Mutating a minibinder against a gammaproteobacterial sterol-binding protein

Target sequence: MSHGHTRPYPPLALLGRLPRPLLEHGLCLILDRLFQAAREQGELDFITGKRLEIELTDVAQRLHLRLDRRGFTPANPLDRPHIRVRGRTDAFLDLAGGREDADALFFQRRLSIQGDAETIMHTKHFLDAFEPPAWLQRLLGRSETSVDTADSSF

Starting binder sequence: DKSEEFRQFIQEEMEKLIKLAKESGSPDDIAEAFLEFIFRFLEEFANYGAGDFDFDDFPFDPDDDDDSPIEAFYRFLQRFLEYLRNQ

This is the structural model for those sequences.
């Protein structure tokens, strides 16, 4: 028996009210767990030792991260990132939960990526190949109903 | 008092995460619980007046014992991340 339960995102606008270091540490915790297997398999070697900026445009937050062999850590905000991924917070959540493919989000310009061409190519391939784990899909990707349910949240 | 209730919420949730980390050992269980906590945190933050906090220009000091609930949560998160990395 299928039940269409749509879990609305929490009040994401409030992320703009939180201190940047809090958001950076929280994101590092999530990314460490989410990408642990990929990192151990060498799939993130192309960005290891490099700096990453996540820009959440709807809440005016720029999160500065660095990846090393142990995982993700906050990076110095004054250091120039090697790659920047930019978009609204809900676009990032749609990607993480598997509601939208990375390729679709980039094509629709809901996400954009800046950096050198080779790093951009590897990042897109990684995101296209990554399958969200079941626990993340339960929290972010569960929907047994049509798009009409999402429109009713206004 | 709203601030005291919010601090209690954060403290209780941090205790649950610590207990889960010690008992479970499952990275996925810990990440799932943390993300669920973040969602509840945002909802509770909205209920307790997010506009009461001003973080402008002040670097968050994780060693300050007079922390607001948000500063206490930041300090917990830093220590929790470090704990998980040393597992």
């Amino acid at each position: 028996m299928s039940h269409g339960h749509t879990r609305p995102y929490p009040p994401l606008a409030l992320l703009g009210r939180l201190p940047r270091p809090l958001l950076e540490h929280g994101l590092c915790l999530i990314l460490d767990r989410l990408f642990q297997a990929a990192r151990e398999q060498g799939e993130l070697d192309f960005i290891t030792g490099k700096r990453l900026e996540i820009e959440l445009t709807d809440v005016a937050q720029r999160l500065h991260l660095r990846l090393d062999r142990r995982g993700f850590t906050p990076a110095n905000p004054l250091d120039r990132p090697h790659i920047r991924v930019r978009g609204r917070t809900d676009a990032f959540l749609d990607l993480a939960g598997g509601r939208e493919d990375a390729d679709a989000l980039f094509f629709q310009r809901r996400l954009s990526i800046q950096g050198d061409a080779e790093t951009i190519m590897h990042t897109k391939h990684f995101l296209d190949a990554f399958e969200p784990p079941a626990w993340l899909q339960r929290l972010l990707g569960r929907s047994e109903t049509s798009v009409d349910t999402a429109d009713s949240s206004f | 008092d709203k601030s005291e209730e919010f601090r209690q919420f954060i403290q209780e949730e941090m205790e649950k995460l610590i207990k889960l980390a010690k008992e479970s050992g499952s990275p996925d269980d810990i990440a799932e619980a943390f993300l669920e906590f973040i969602f509840r945190f945002l909802e509770e933050f909205a209920n307790y007046g997010a506009g009461d906090f001003d973080f402008d220009d002040f670097p968050f000091d994780p060693d300050d014992d007079d922390d607001s609930p948000i500063e206490a949560f930041y300090r917990f998160l830093q220590r929790f991340l470090e704990y998980l990395r040393n597992q």

The starting design, an 87-residue minibinder, met the sterol-binding protein mainly through its second and third helices. Helix 2 laid F34, L35, F39, F41 and L42 across a hydrophobic target surface that included P10, L14, L18, I30, L139 and L140. Helix 3 covered target L22, H25 and L29, while the preceding loop reached target R17 and P19. Binder E32 and R85 formed salt bridges with target R138 and D32, respectively.

All structures and binding effects here were predicted by computation, not measured in a laboratory. Each trial mutated the reference, the best design up to that point, and was compared with it.

Trial 1. Y74S removed a helix 3 ring that lay against target P21, L22 and H25. The design ranked about the same, and the reference stayed. Serine made no lasting contact, but binder F60 picked up target L22 and binder P69 reached target H25 and L29, perhaps compensating.

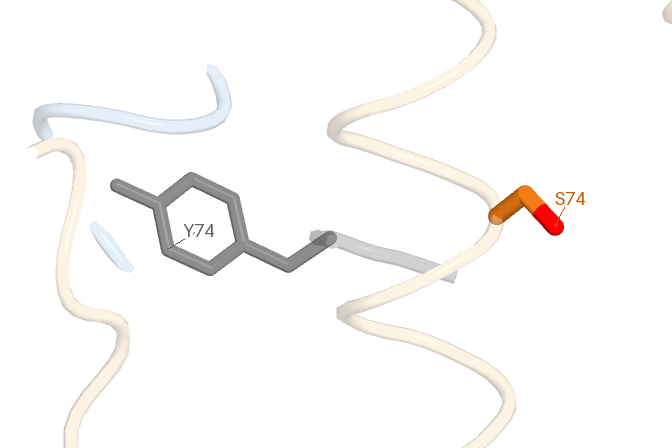
Y74S, with the old binder laid onto the new pose and no target residue near enough to draw; close-ups show old side chains in gray, new ones in orange and target residues in blue. In every panel, a dashed line is a polar contact in that particular model; the description keeps to bonds found in a majority of the models.

Trial 2. E43I+N86Y replaced polar residues that only grazed the target, at P11 and R70 respectively. Predicted binding was essentially unchanged, and neither mutation was kept. Binder I43 settled against target P10 and binder A46 reached target P11, while Y86 found no regular partner. The added contact at this edge apparently counted for little.

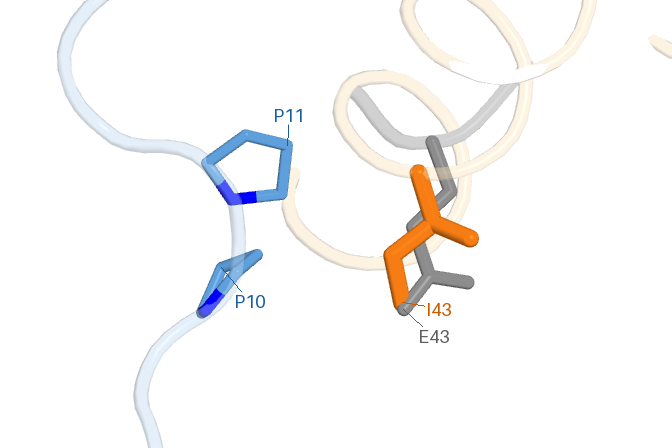
E43I beside target P10 and P11.

Trial 3. E32L changed a helix 2 glutamate that rested on target W135 and paired with target R138. It ranked level with the reference and was set aside. Leucine touched target W135 and L139, so hydrophobic contact may have offset the lost salt bridge.

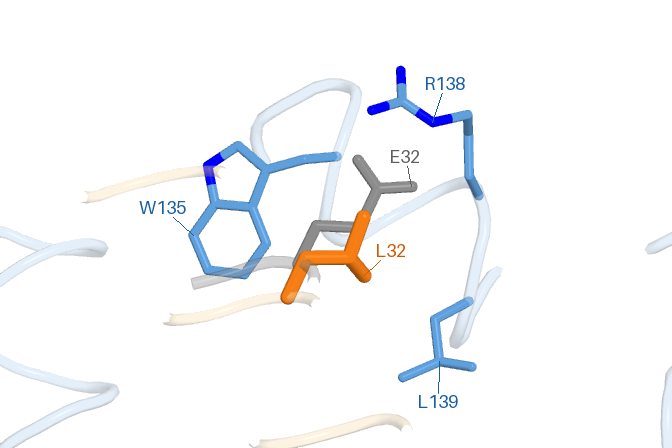
E32L with target W135, R138 and L139.

Trial 4. E36I+L42H altered helix 2, where E36 leaned on target L139 and L42 nestled among target P10, P11, L14 and L15. The pair was predicted to bind far worse and was dropped. No reliable binding arrangement emerged. A polar histidine among prolines and leucines is the likelier culprit, although neither mutation was tested alone.

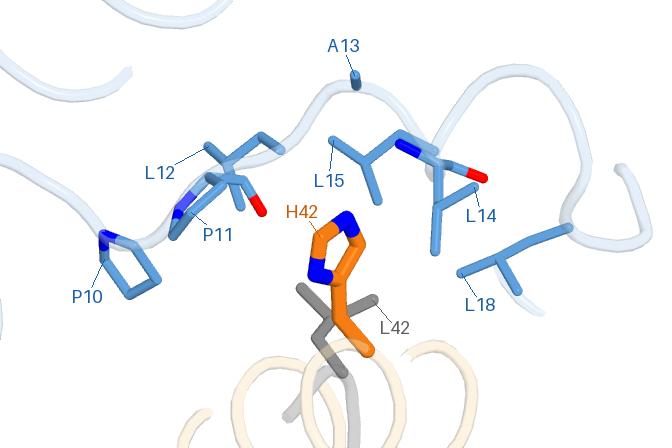
L42H amid target P10, P11, L14, L15 and their neighbors.

Trial 5. L42F+L77K put a ring into that same hydrophobic site and replaced a helix 3 leucine touching target L22 and H25. This design ranked far worse, leaving the reference in place. Its position on the target was too uncertain to assign contacts. Both histidine and phenylalanine may fit position 42 less well than leucine, but burying a charge at 77 could also explain this result.

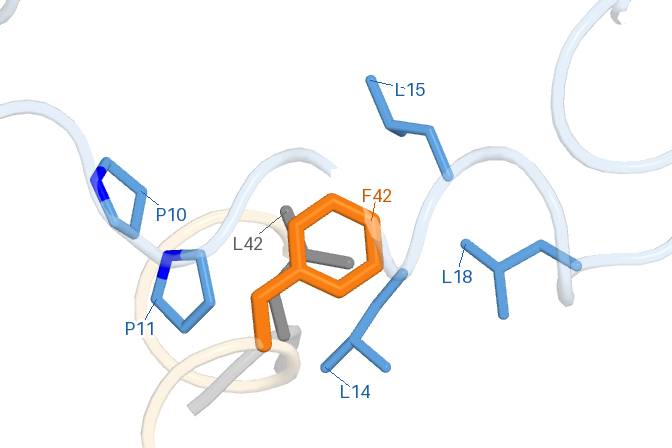
L42F among target P10, P11, L14, L15 and L18.

Trial 6. F76L shrank a helix 3 residue that had no consistent contact with the target. The mutant was predicted to bind better and became the reference. The binder shifted, bringing L76 against target P21, L22 and H25, and binder F73 against target H25 and G26. A backbone hydrogen bond from binder F53 to target R17 was lost. The smaller side chain probably let helix 3 seat more favorably.

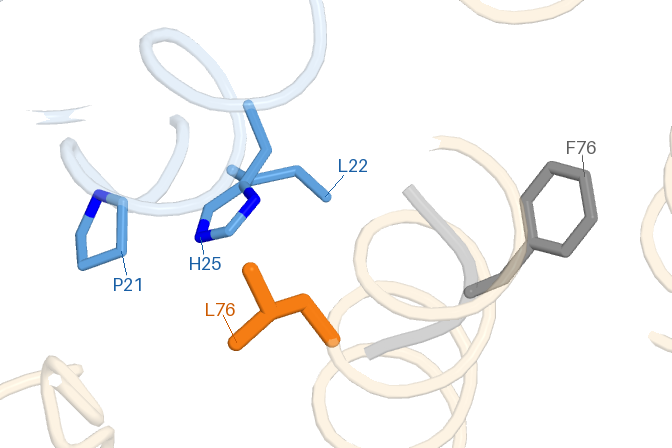
F76L with target P21, L22 and H25, the old binder laid onto the new pose.

Trial 7. S3I+I38L changed positions in helices 1 and 2, neither regularly touching the target. The pair ranked better and was carried forward. Binder L38 now met target I30, while I3 still made no contact. Moving the branch point outward may have helped residue 38 reach this nonpolar neighbor, though a contribution from S3I cannot be excluded.

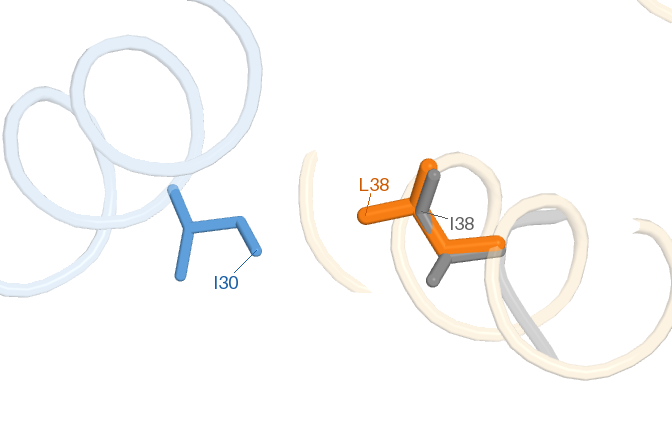
I38L next to target I30.

Trial 8. F41K+L77M replaced the binder's partners for target L18 and L22, respectively. Predicted binding was far worse, and the pair was discarded. The complex could not be modelled with confidence. Lysine beside a leucine is the obvious suspect, but position 77 had now changed in both this trial and trial 5, so its leucine may matter too.

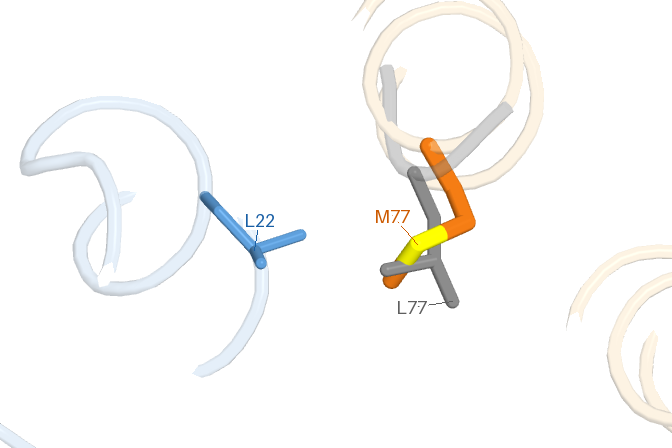
L77M beside target L22.

Trial 9. F58I+F80Y changed a loop phenylalanine on target P19 and a helix 3 phenylalanine on target L18 and P19. The design ranked worse and was not kept. Binder I58 lost contact, whereas Y80 retained the old partners. Either losing a ring against proline or bringing a hydroxyl into a nonpolar patch could have been responsible.

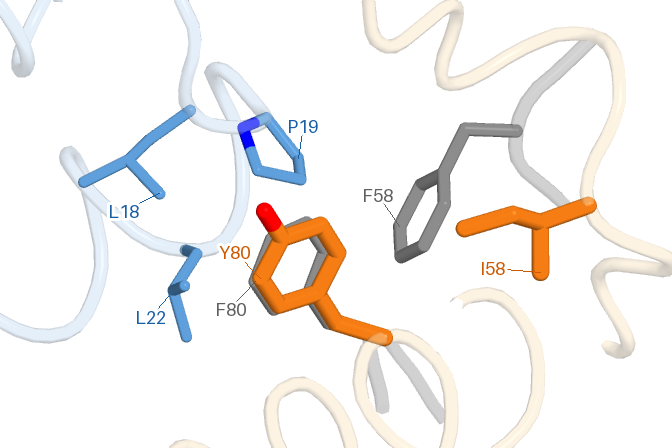
F80Y and F58I with target L18, P19 and L22.

Trial 10. I10L+E43F combined a helix 1 position lacking regular target contact with the glutamate that brushed target P11. This pair was predicted to bind worse, so the reference held. Binder F43 covered target P10 and P11, and L10 remained off the interface. The contacts did not explain the decline.

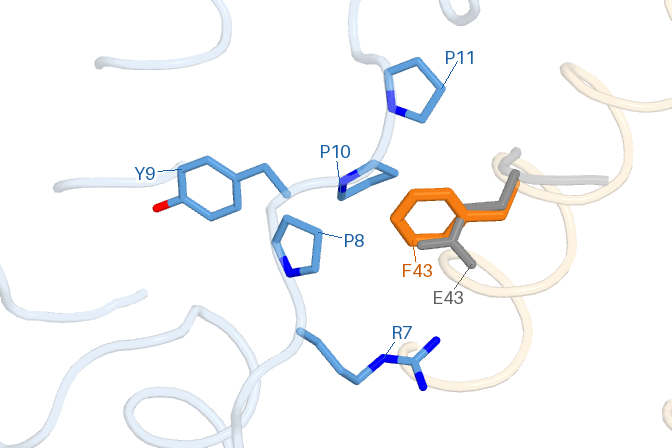
E43F alongside target residues R7 through P11.

Trial 11. F39W+E43S enlarged the ring lying against target P10 and L140 and shortened the glutamate near target P11. The result ranked below the reference and was dropped. Binder W39 additionally reached target Y9, S43 only skimmed the target prolines, and binder E36 paired with target R7. However, binder L42 lost target P11. Tryptophan may have disturbed the local fit, or the loss of glutamate may have mattered.

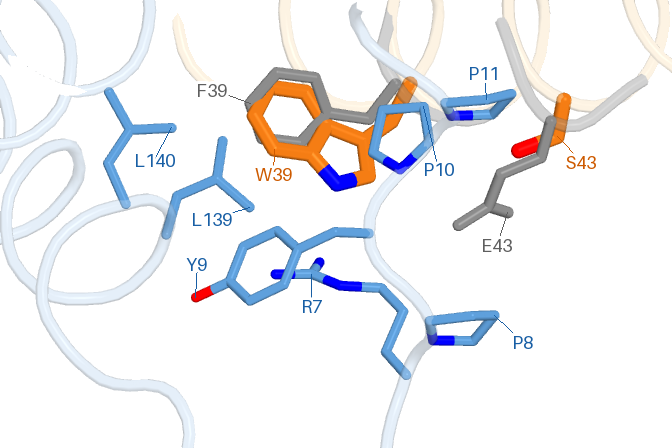
F39W and E43S with target R7 through P11, L139 and L140.

Trial 12. A50P changed a loop alanine in slight contact with target L14 and R17. It was predicted to bind worse and was not retained. Proline kept only a glancing contact with target R17. Its constrained backbone and missing amide hydrogen may have suited the loop poorly.

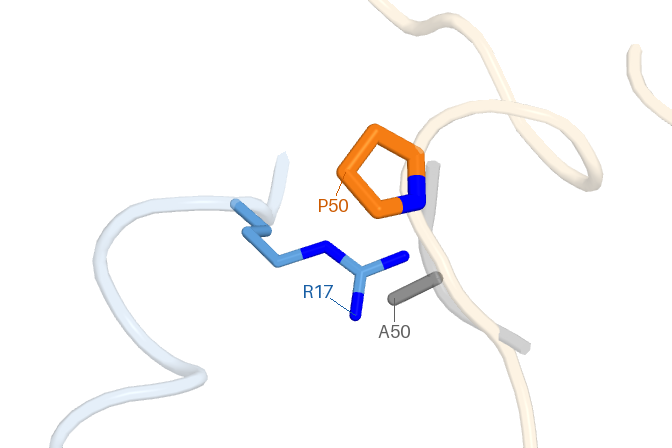
A50P near target R17, the old binder laid onto the new pose.

Trial 13. F58R+L76Y replaced the loop ring on target P19 and the leucine against target P21, L22 and H25. The design ranked worse, and the reference stood. Neither new side chain held on to the target. Tyrosine at 76 thus behaved like the original phenylalanine, and arginine at 58 like isoleucine, suggesting preferences for leucine at 76 and phenylalanine at 58, although their shares could not be separated.

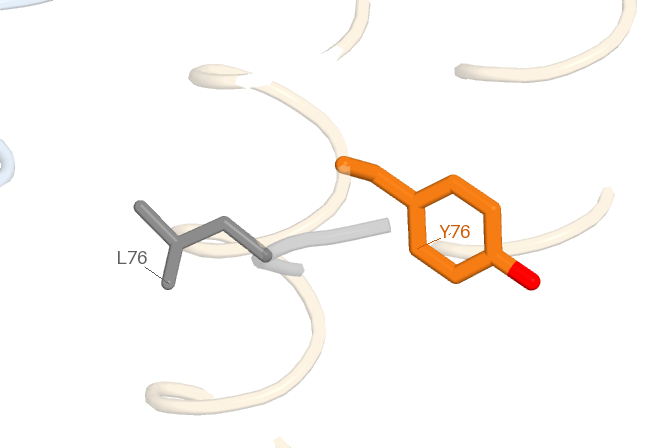
L76Y, with the old binder laid onto the new pose and no target residue near enough to draw.

Trial 14. F55W+P69K changed a loop residue touching target R17, L18 and P19, and a helix 3 proline touching target L29. Predicted binding was better, making this the new reference. The binder moved again. Its W55 spread over target P19, P21 and L22, while its K69 formed a salt bridge with target D32 and a hydrogen bond to the backbone of target F72. Binder I30 also reached target R33, though binder D28 lost its hydrogen bond to target W135. The broader ring and the complementary charge could each have helped.

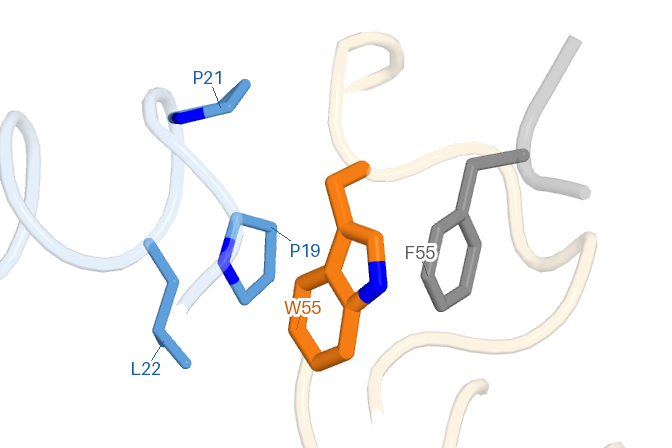
F55W with target P19, P21 and L22, the old binder laid onto the new pose.

Trial 15. P27L replaced a helix 2 proline resting against target R33 and Q36. It ranked far worse and was discarded. Leucine kept only target R33, and binder I30, L38 and A50 lost their contacts with target R33, G26 and P19, respectively, despite gains at binder F41 and L42. Such scattered changes suggest that proline helped position the helix.

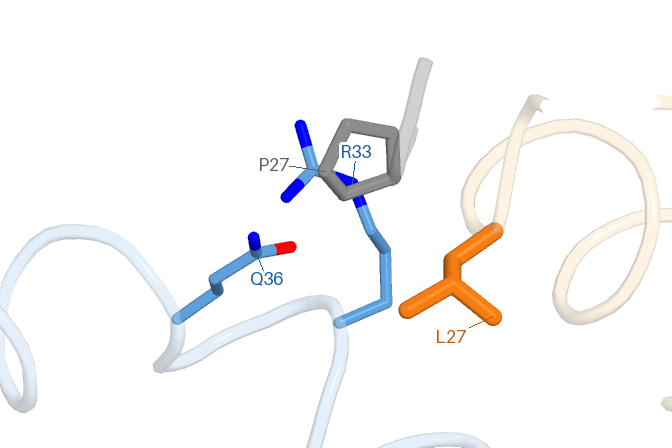
P27L beside target R33 and Q36.

Trial 16. E36K reversed the charge of the helix 2 residue leaning on target L139. Predicted binding hardly changed, and the reference stayed. Lysine kept the same contact, which probably depended on the side chain's methylene groups more than its charge.

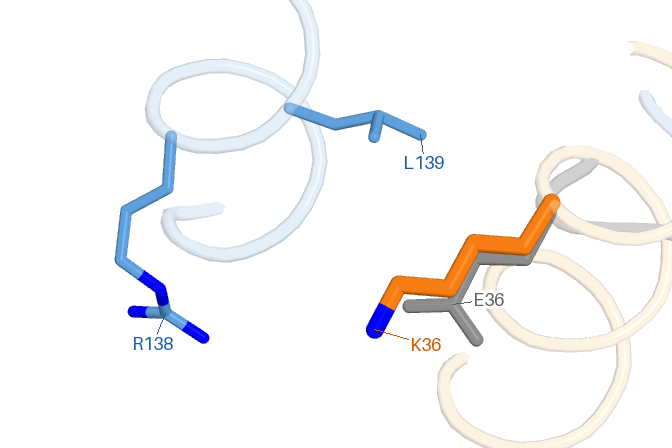
E36K with target R138 and L139.

The best design overall came from trial 14 and carried S3I+I38L+F55W+P69K+F76L. It ranked far better than the start, with a confidently predicted interface.

Final binder sequence: DKIEEFRQFIQEEMEKLIKLAKESGSPDDIAEAFLEFLFRFLEEFANYGAGDFDWDDFPFDPDDDDDSKIEAFYRLLQRFLEYLRNQ

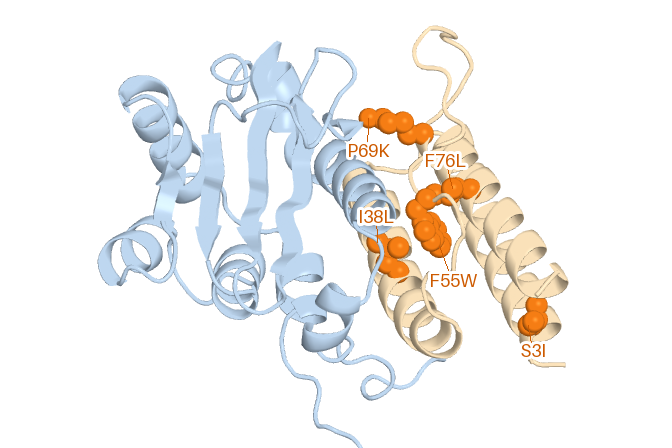
The final complex, with the target in pale blue, the binder in pale orange and side chains that differ from the start as orange spheres.

For this target, the predictions favor a broad hydrophobic face with closely fitted side chains. On binder helix 2, that means F34, L35 and L38 along target G26, L29, I30 and L139, then F39, F41, L42 and F45 across target P10, L18, L22 and L140. The clearest single-position preferences are binder P27, against target R33 and Q36, and binder L76, which appeared to help seat helix 3 although it was no longer a regular contact at the end. Supported only as a pair are a loop tryptophan at 55, over target P19, P21 and L22, and a lysine at 69, facing target D32.

Binder positions 32, 36 and 74 each tolerated a very different side chain, and extra contact from 43 brought no predicted gain. The predictions argue against leucine at 27 and proline at 50. Less certainly, because the mutations came in pairs, they discourage polar or charged residues at 41, 42 and 77, rings at 42, tryptophan at 39 and giving up the phenylalanine at 58.